# Editing a minibinder against Arthrobacter mycothiol acetyltransferase

The target was mycothiol acetyltransferase from Arthrobacter.

Target sequence: MWDHTDLDEAELLNGTYRLRRATHADLTPIVRMFAADPLSADRGAETGTAASLEPYRKAYEAIAADPAHLLLVAVDGENDIAGTMQLTLLPCLAAGGATRLQIEAVHVRSDLQSKGLGAAMLAWAMAAGRREGAGLAQLQSNSRRAAAHRFYQRLGFHPSHVGFKYRY

Starting binder sequence: MEEIKKRLRAIIEFLKEKKEQGYDFKEYDEIATGVYAIFEAVFDAGLADDEIDELQKEFFKLLVDFFEALMEYRARRRRQ

Modelled complex:
């Protein structure tokens, strides 16, 4: 579980960025990155207003209380948020009891995209998950995100499955 | 395009050699510098080339191996 994961020296891109656990103070910049993404804003879960932070705060507290979840930020030398991702270890009976690494909500700040930070974050996540015993890493991407699909396929992810969502 | 492929092949061979030798983390700064020197060029959007796609997959796999080995090395040092 993530409670023993080493983040003290989680440097990316020669120390230009580092990964750390998100704090309460990070929620506003994280939600702003989500709201700036047109496809996230269109999902109905992103209201697009900073005044509606209470659901995110509740989710953050649930994530922080559970060692299976890890909400990360990538920060620069000024501790400014450059990216975020959420990792979950999923024990599964299918696939011979293999643990899965679930990767969610990967975002890089728009002015910092296409400079390798996303790939560096994912390489760290893959290594951390394998060290925790994951035999499979998985993620979902909106079917309309063609550039993201190419990005993940170039990293070796295979689009072998279809994701179904049911909204209550 | 051809310069990017040459740089990708070079870093892939470098990482393969370091993995085969058993990473010497006294050389961490050299390894990290080599890994990150081409990141911006490697992940340039819009390059549509089958060889680049395959080289990027191989590079990413080696990068994951490098990070995992580094994590293990650091964990051992904390126990001392």
């Amino acid at each position: 579980m993530w409670d023993h994961t080493d983040l003290d020296e989680a440097e990316l891109l020669n120390g230009t960025y580092r990964l750390r656990r998100a704090t309460h103070a990070d929620l506003t910049p994280i939600v702003r990155m989500f709201a700036a993404d047109p496809l996230s804003a269109d999902r109905g879960a992103e209201t697009g207003t900073a005044a509606s932070l209470e659901p995110y705060r509740k989710a953050y507290e649930a994530i922080a209380a559970d060692p299976a979840h890890l909400l990360l930020v990538a920060v620069d030398g000024e501790n400014d948020i450059a990216g975020t991702m959420q990792l979950t270890l999923l024990p599964c009976l299918a696939a011979g009891g293999a643990t899965r690494l679930q990767i969610e909500a990967v975002h890089v700040r728009s002015d910092l995209q296409s400079k390798g930070l996303g790939a560096a974050m994912l390489a760290w996540a893959m290594a951390a998950g394998r060290r925790e015993g994951a035999g499979l890493a998985q993620l979902q991407s909106n079917s309309r995100r063609a550039a993201a699909h190419r990005f993940y396929q170039r990293l070796g992810f295979h689009p072998s499955h279809v994701g179904f969502k049911y909204r209550y | 395009m051809e310069e990017i492929k040459k740089r990708l092949r070079a870093i892939i061979e470098f990482l393969k050699e370091k993995k085969e030798q058993g990473y010497d983390f006294k050389e961490y700064d050299e390894i990290a510098t080599g890994v990150y020197a081409i990141f911006e060029a490697v992940f340039d959007a819009g390059l549509a080339d089958d060889e680049i796609d395959e080289l990027q997959k191989e590079f990413f796999k080696l990068l994951v191996d490098f990070f995992e080995a580094l994590m293990e090395y650091r964990a051992r040092r904390r126990r001392q």

All structures and outcomes here were computed rather than measured, and real binding may differ from these predictions.

## The helix around target A123 and the loop around target N14

The first variant carried the binder edit L63->Y, in helix 3, and scored below the starting design. Leucine had rested against target A123, and tyrosine did the same without finding another partner. The larger, more polar side chain apparently offered no advantage in this setting, and the edit was not kept.

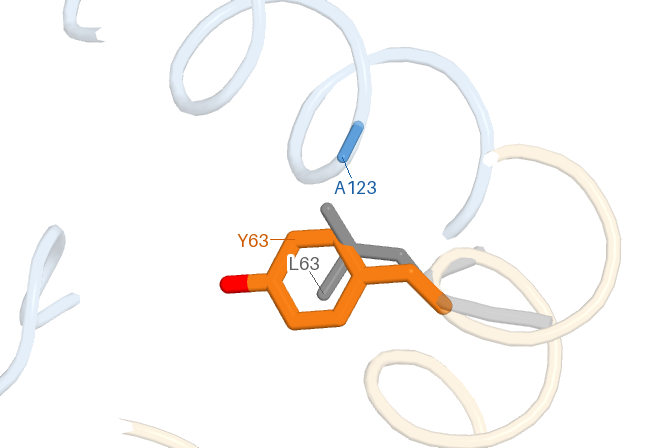
Binder edit L63->Y beside target A123, with the old side chain in gray, the new one in orange and the target in blue. In every panel, a dashed line is a polar contact in that particular model; the text counts only contacts that most of the models share.

Combining E30->K, Y36->L and Q80->R in the starting design decreased predicted affinity. Binder positions 30 and 80 had no lasting contact with the target before or after. At position 36, in helix 2, leucine retained tyrosine's packing against target L13 and N14. It may have covered that loop less well than the aromatic ring, but this variant did not separate the edits.

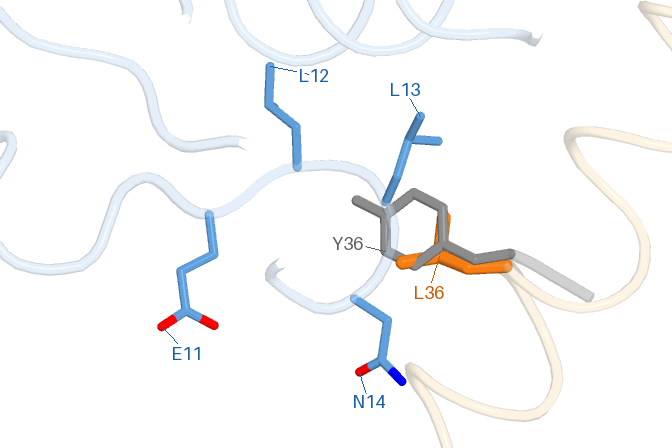
Binder edit Y36->L with target E11, L12, L13 and N14.

Made alone, Y36->L was inferior by the score to the starting design. Leucine still met target L13 but no longer reached N14. This suggested that, with the binder seated this way, the longer tyrosine was the better match for a loop presenting both a hydrophobic and a polar side chain.

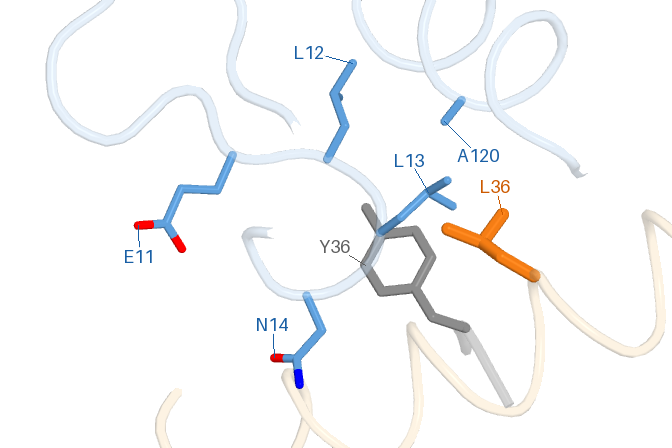
Binder edit Y36->L with target residues E11 to N14 and A120.

## The patch around target W124 and its surroundings

The predicted effect of M71->I, in binder helix 3, was negative. Both side chains lay against target W124, A127, A128 and R131, so the contacts did not explain the loss. Flexible, unbranched methionine may have followed this surface better than isoleucine, which branches close to the backbone.

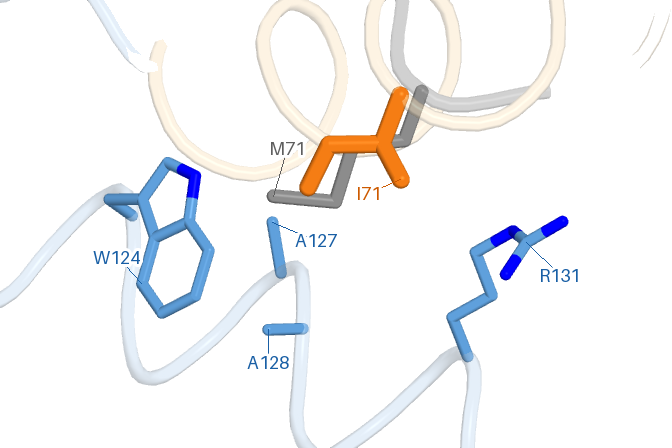
Binder edit M71->I with target W124, A127, A128 and R131.

A variant with F60->I, M71->R and R74->M scored far below the starting design. Originally, binder F60 had packed against target L122, A123, M126 and L155, and M71 had covered the target's W124 patch. Binder R74 had formed a salt bridge with target E9 and a hydrogen bond to its backbone. The edited binder could not be placed reliably, leaving its contacts unknown. Shrinking a hydrophobic anchor, putting a charge near target R131 and removing a salt bridge were all plausible causes.

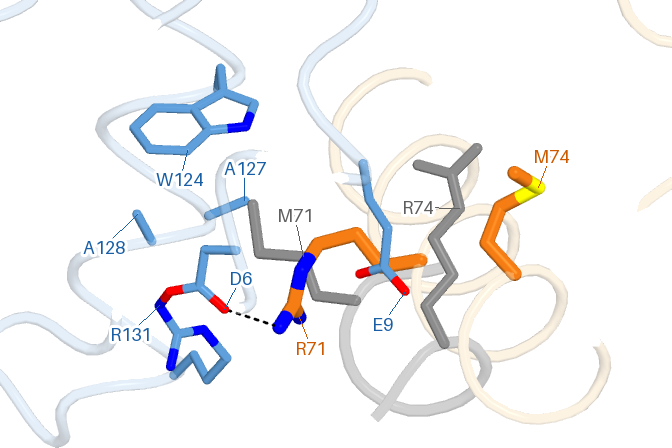
Binder edits M71->R and R74->M with target D6, E9, W124, A127, A128 and R131.

With T33->N, E40->Y and M71->F, the binder was predicted to bind much more weakly than the starting design. Binder N33 formed a hydrogen bond to target N14, which threonine had only grazed, while Y40 gave up glutamate's packing against target K115. Binder F71 kept the same partners as methionine. A rigid ring may have fitted that patch poorly, although its effect could not be separated from those of the helix 2 edits.

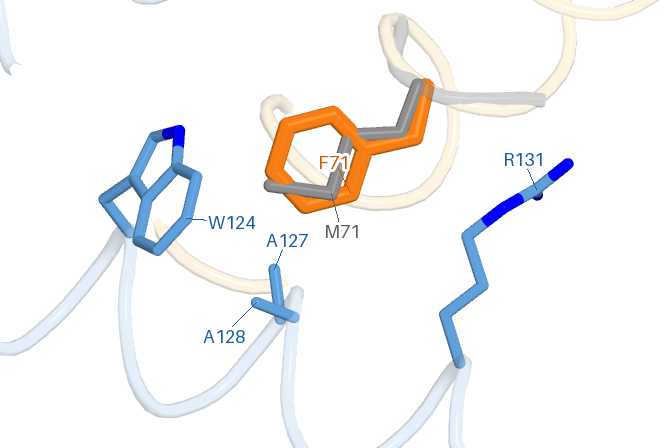
Binder edit M71->F with target W124, A127, A128 and R131.

## The target's arginines and nearby surfaces

Predicted affinity decreased when F39->Y, E68->D and E72->N were made in the starting design. Binder Y39 stayed against target L13 and G116 but lost A119 and A120, perhaps because its hydroxyl suited the alanines poorly. The shorter D68 preserved the salt bridge to target R130, whereas neutral N72 replaced the salt bridge to target R131 with a hydrogen bond. Elsewhere, binder D53 gained packing against target R154, and binder F43 left target L155. No single edit could be blamed.

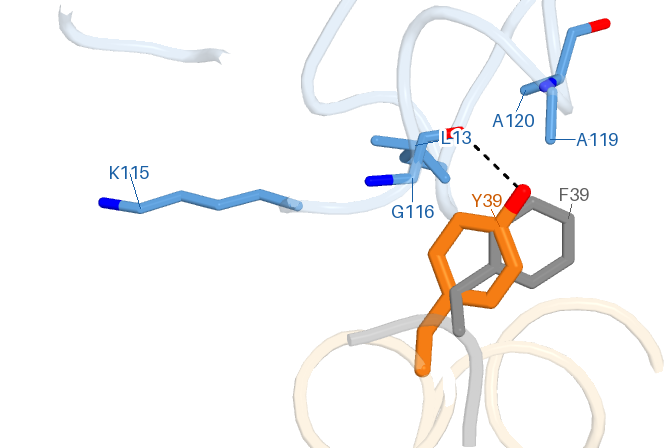
Binder edit F39->Y with target L13, K115, G116, A119 and A120.

The variant bearing K6->R, E40->M and Q56->F scored about level with the starting design. Binder position 6 stayed clear of the target, and M40 lost glutamate's contact with target K115. In helix 3, F56 lay against target R154 and L155, where glutamine had only brushed R154. Binder A32 reached target N14, and binder F43 moved from target L155 to S114, while the backbone hydrogen bond between binder K57 and target R154 disappeared. Gains and losses may have cancelled, and the edits were not kept.

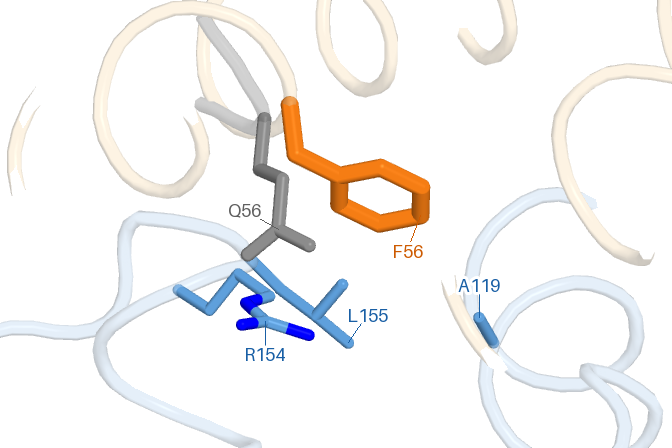
Binder edit Q56->F with target A119, R154 and L155.

A75->E, near the end of binder helix 3, left predicted affinity essentially unchanged. Glutamate formed a salt bridge with target R131, which alanine had scarcely reached, but binder E72 lost its own bridge to that arginine. One acid seemed simply to have replaced another, and the edit was dropped.

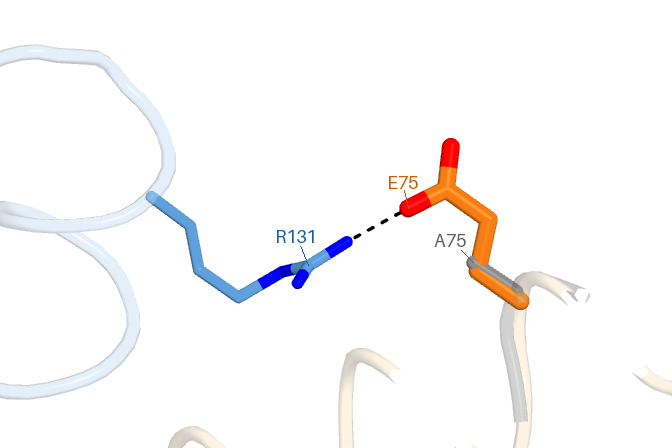
Binder edit A75->E with target R131.

Q56->D had a negative predicted effect relative to the starting design. Unlike glutamine, aspartate packed against target R154 and formed a salt bridge with it, while binder K57 lost its packing there. Binder D53 was already paired with this arginine, so a neighbouring acid may have added little besides repulsion. Aspartate is also a poor helix former.

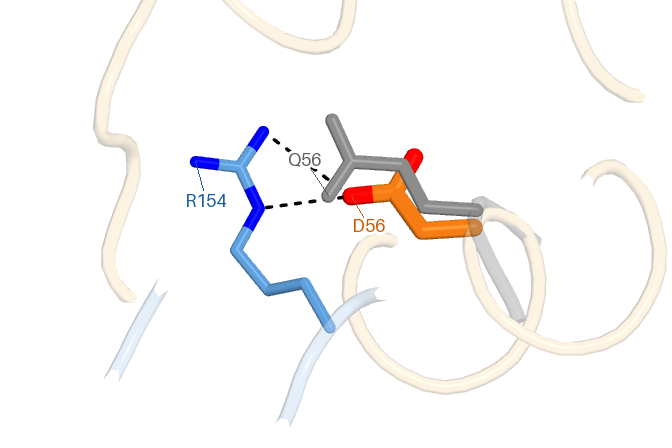
Binder edit Q56->D with target R154.

Together, E40->Q, F43->M and K57->E scored below the starting design. Binder Q40 maintained the contact with target K115. Binder F43 had packed against target A119 and L155, but methionine only skimmed S114 and F151. Binder E57 kept the backbone hydrogen bond to target R154 and the contact with G156, yet no longer packed against the arginine and formed no salt bridge with it. Binder F39 also lost target A120, so looser packing overall was a likely explanation.

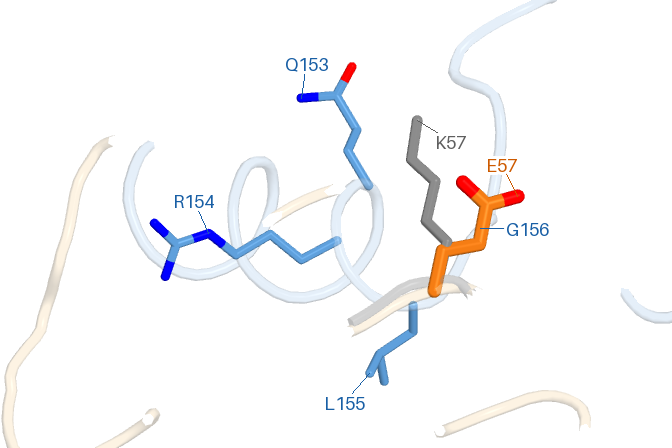
Binder edit K57->E with target Q153, R154, L155 and G156.

The Q56->L variant was comparable by the score to the starting design. Leucine settled against target R154 as binder K57 lost its packing there. Binder T33 gained a hydrogen bond to target N14, and binder F43 traded target L155 for F151. As in the variant with phenylalanine at 56, contacts appeared to be redistributed without net benefit.

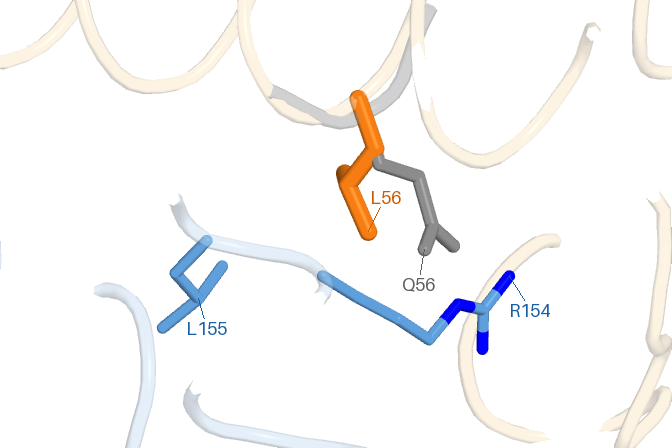
Binder edit Q56->L with target R154 and L155.

## The surface from target L13 to A123

The combination of F14->L, K18->L and Y36->L was predicted to bind more weakly than the starting design, which remained the best design so far. Binder positions 14 and 18, in helix 1, made no stable contact with the target in either form. Binder L36 kept target L13 and lost N14, as it had when introduced alone. That edit could have accounted for the decrease, though an effect of the others on the binder's fold was not excluded.

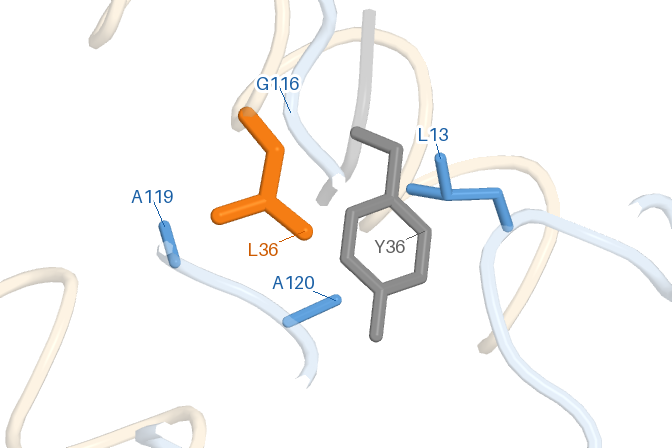
Binder edit Y36->L with target L13, G116, A119 and A120, the old binder being superimposed on the new pose.

The combination of E40->M, Q56->Y and L63->Y scored far above the starting design and became the best design so far. Binder M40 lay against target S114 and G116, whereas glutamate had touched K115. Binder Y56 covered target R154 and L155, and Y63 reached target A120 as well as A123. Such surfaces can suit aromatic rings, which lie flat on alanines or along an arginine side chain.

The contacts of helix 2 changed as well. Binder D29 formed a hydrogen bond to the backbone of target N14, E30 packed against that same residue, and T33 met target L13. Meanwhile, binder Y36 left target N14, and binder F39 left target G116 and A119, suggesting that the helix had shifted. L63->Y alone had been unfavorable, and E40->M had appeared in a neutral variant, so the gain probably depended on the combination, although Q56->Y was never tested alone. All three edits were carried forward.

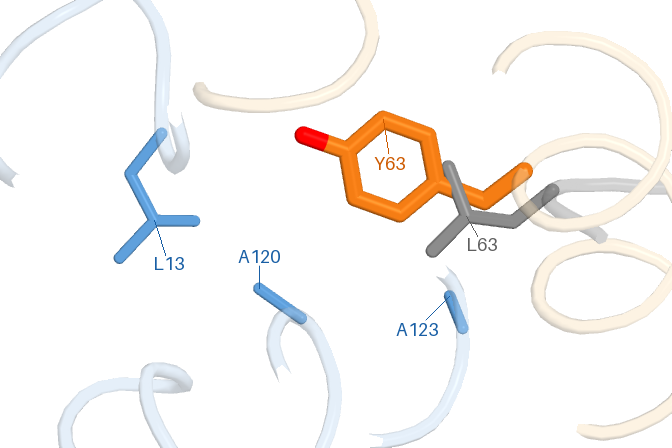
Binder edit L63->Y with target L13, A120 and A123.

Made in this new background, Y36->L increased predicted affinity over the best design so far and was kept. Binder Y36 now faced target G116 and A119 instead of L13 and N14, and leucine retained these new partners. The only added contact brought binder D29 near the like-charged target E11, which did not explain the gain. Compact leucine may have fitted better against glycine and alanine, whereas tyrosine's reach had been useful while the position faced the N14 loop.

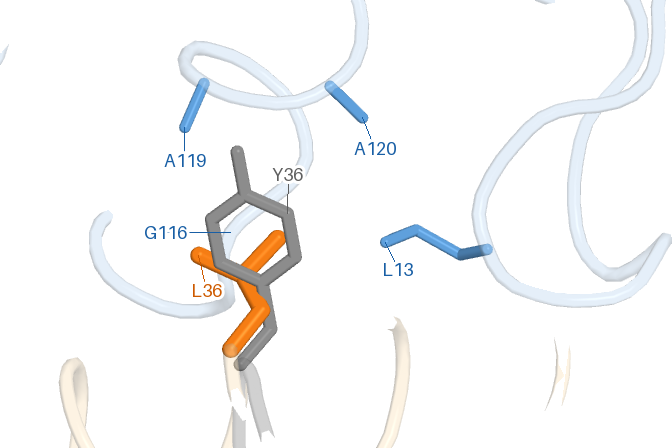
Binder edit Y36->L with target L13, G116, A119 and A120.

## The whole interface

The best design overall carried Y36->L, E40->M, Q56->Y and L63->Y. It was far superior by the score to the starting design, and its interface was predicted with confidence.

Final binder sequence: MEEIKKRLRAIIEFLKEKKEQGYDFKEYDEIATGVLAIFMAVFDAGLADDEIDELYKEFFKLYVDFFEALMEYRARRRRQ

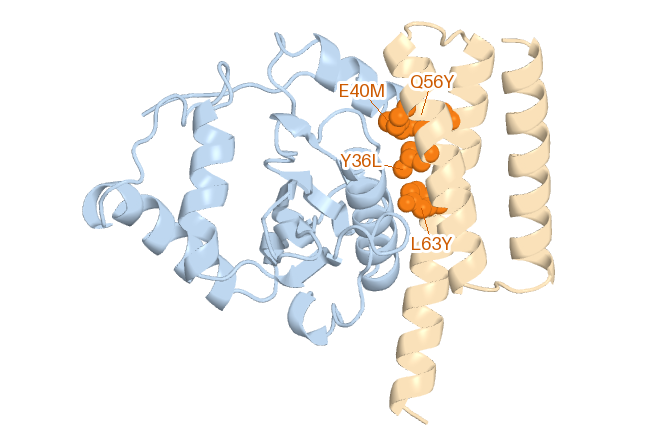
The final complex, with the target in pale blue, the binder in pale orange and the side chains that differ from the start as orange spheres.

The predictions favored a hydrophobic stripe on binder helix 3, formed by F60, Y63, V64, F67 and M71, laid along the target's alanine-rich helix from A120 to A128. Methionine was preferred to isoleucine at 71, and the largest losses came in combinations that replaced it, one of which also removed F60 and R74. Tyrosines at binder positions 56 and 63, over target R154 and L155 and over A120 and A123 respectively, were favored as a set with M40 against the target's S114 to G116 loop. At binder position 36, the predictions preferred tyrosine when it faced target L13 and N14, and leucine when it faced G116 and A119. In the latter arrangement, binder K26, D29, E30 and T33 engaged target N14.

Complementary charges bordered this core. Binder D53 paired with target R154, D65 and E68 with target R130, and E72 with target R131, while binder R74 and R78 met target E9 and D6. None of these binder residues was edited alone, so their separate contributions remained uncertain. The predictions gave no reward for adding acids beside arginines that already had partners. They also disfavored tyrosine at 63 on its own, as well as combinations that shortened or neutralized the acids at 68 and 72 or loosened the packing of binder F43 and K57.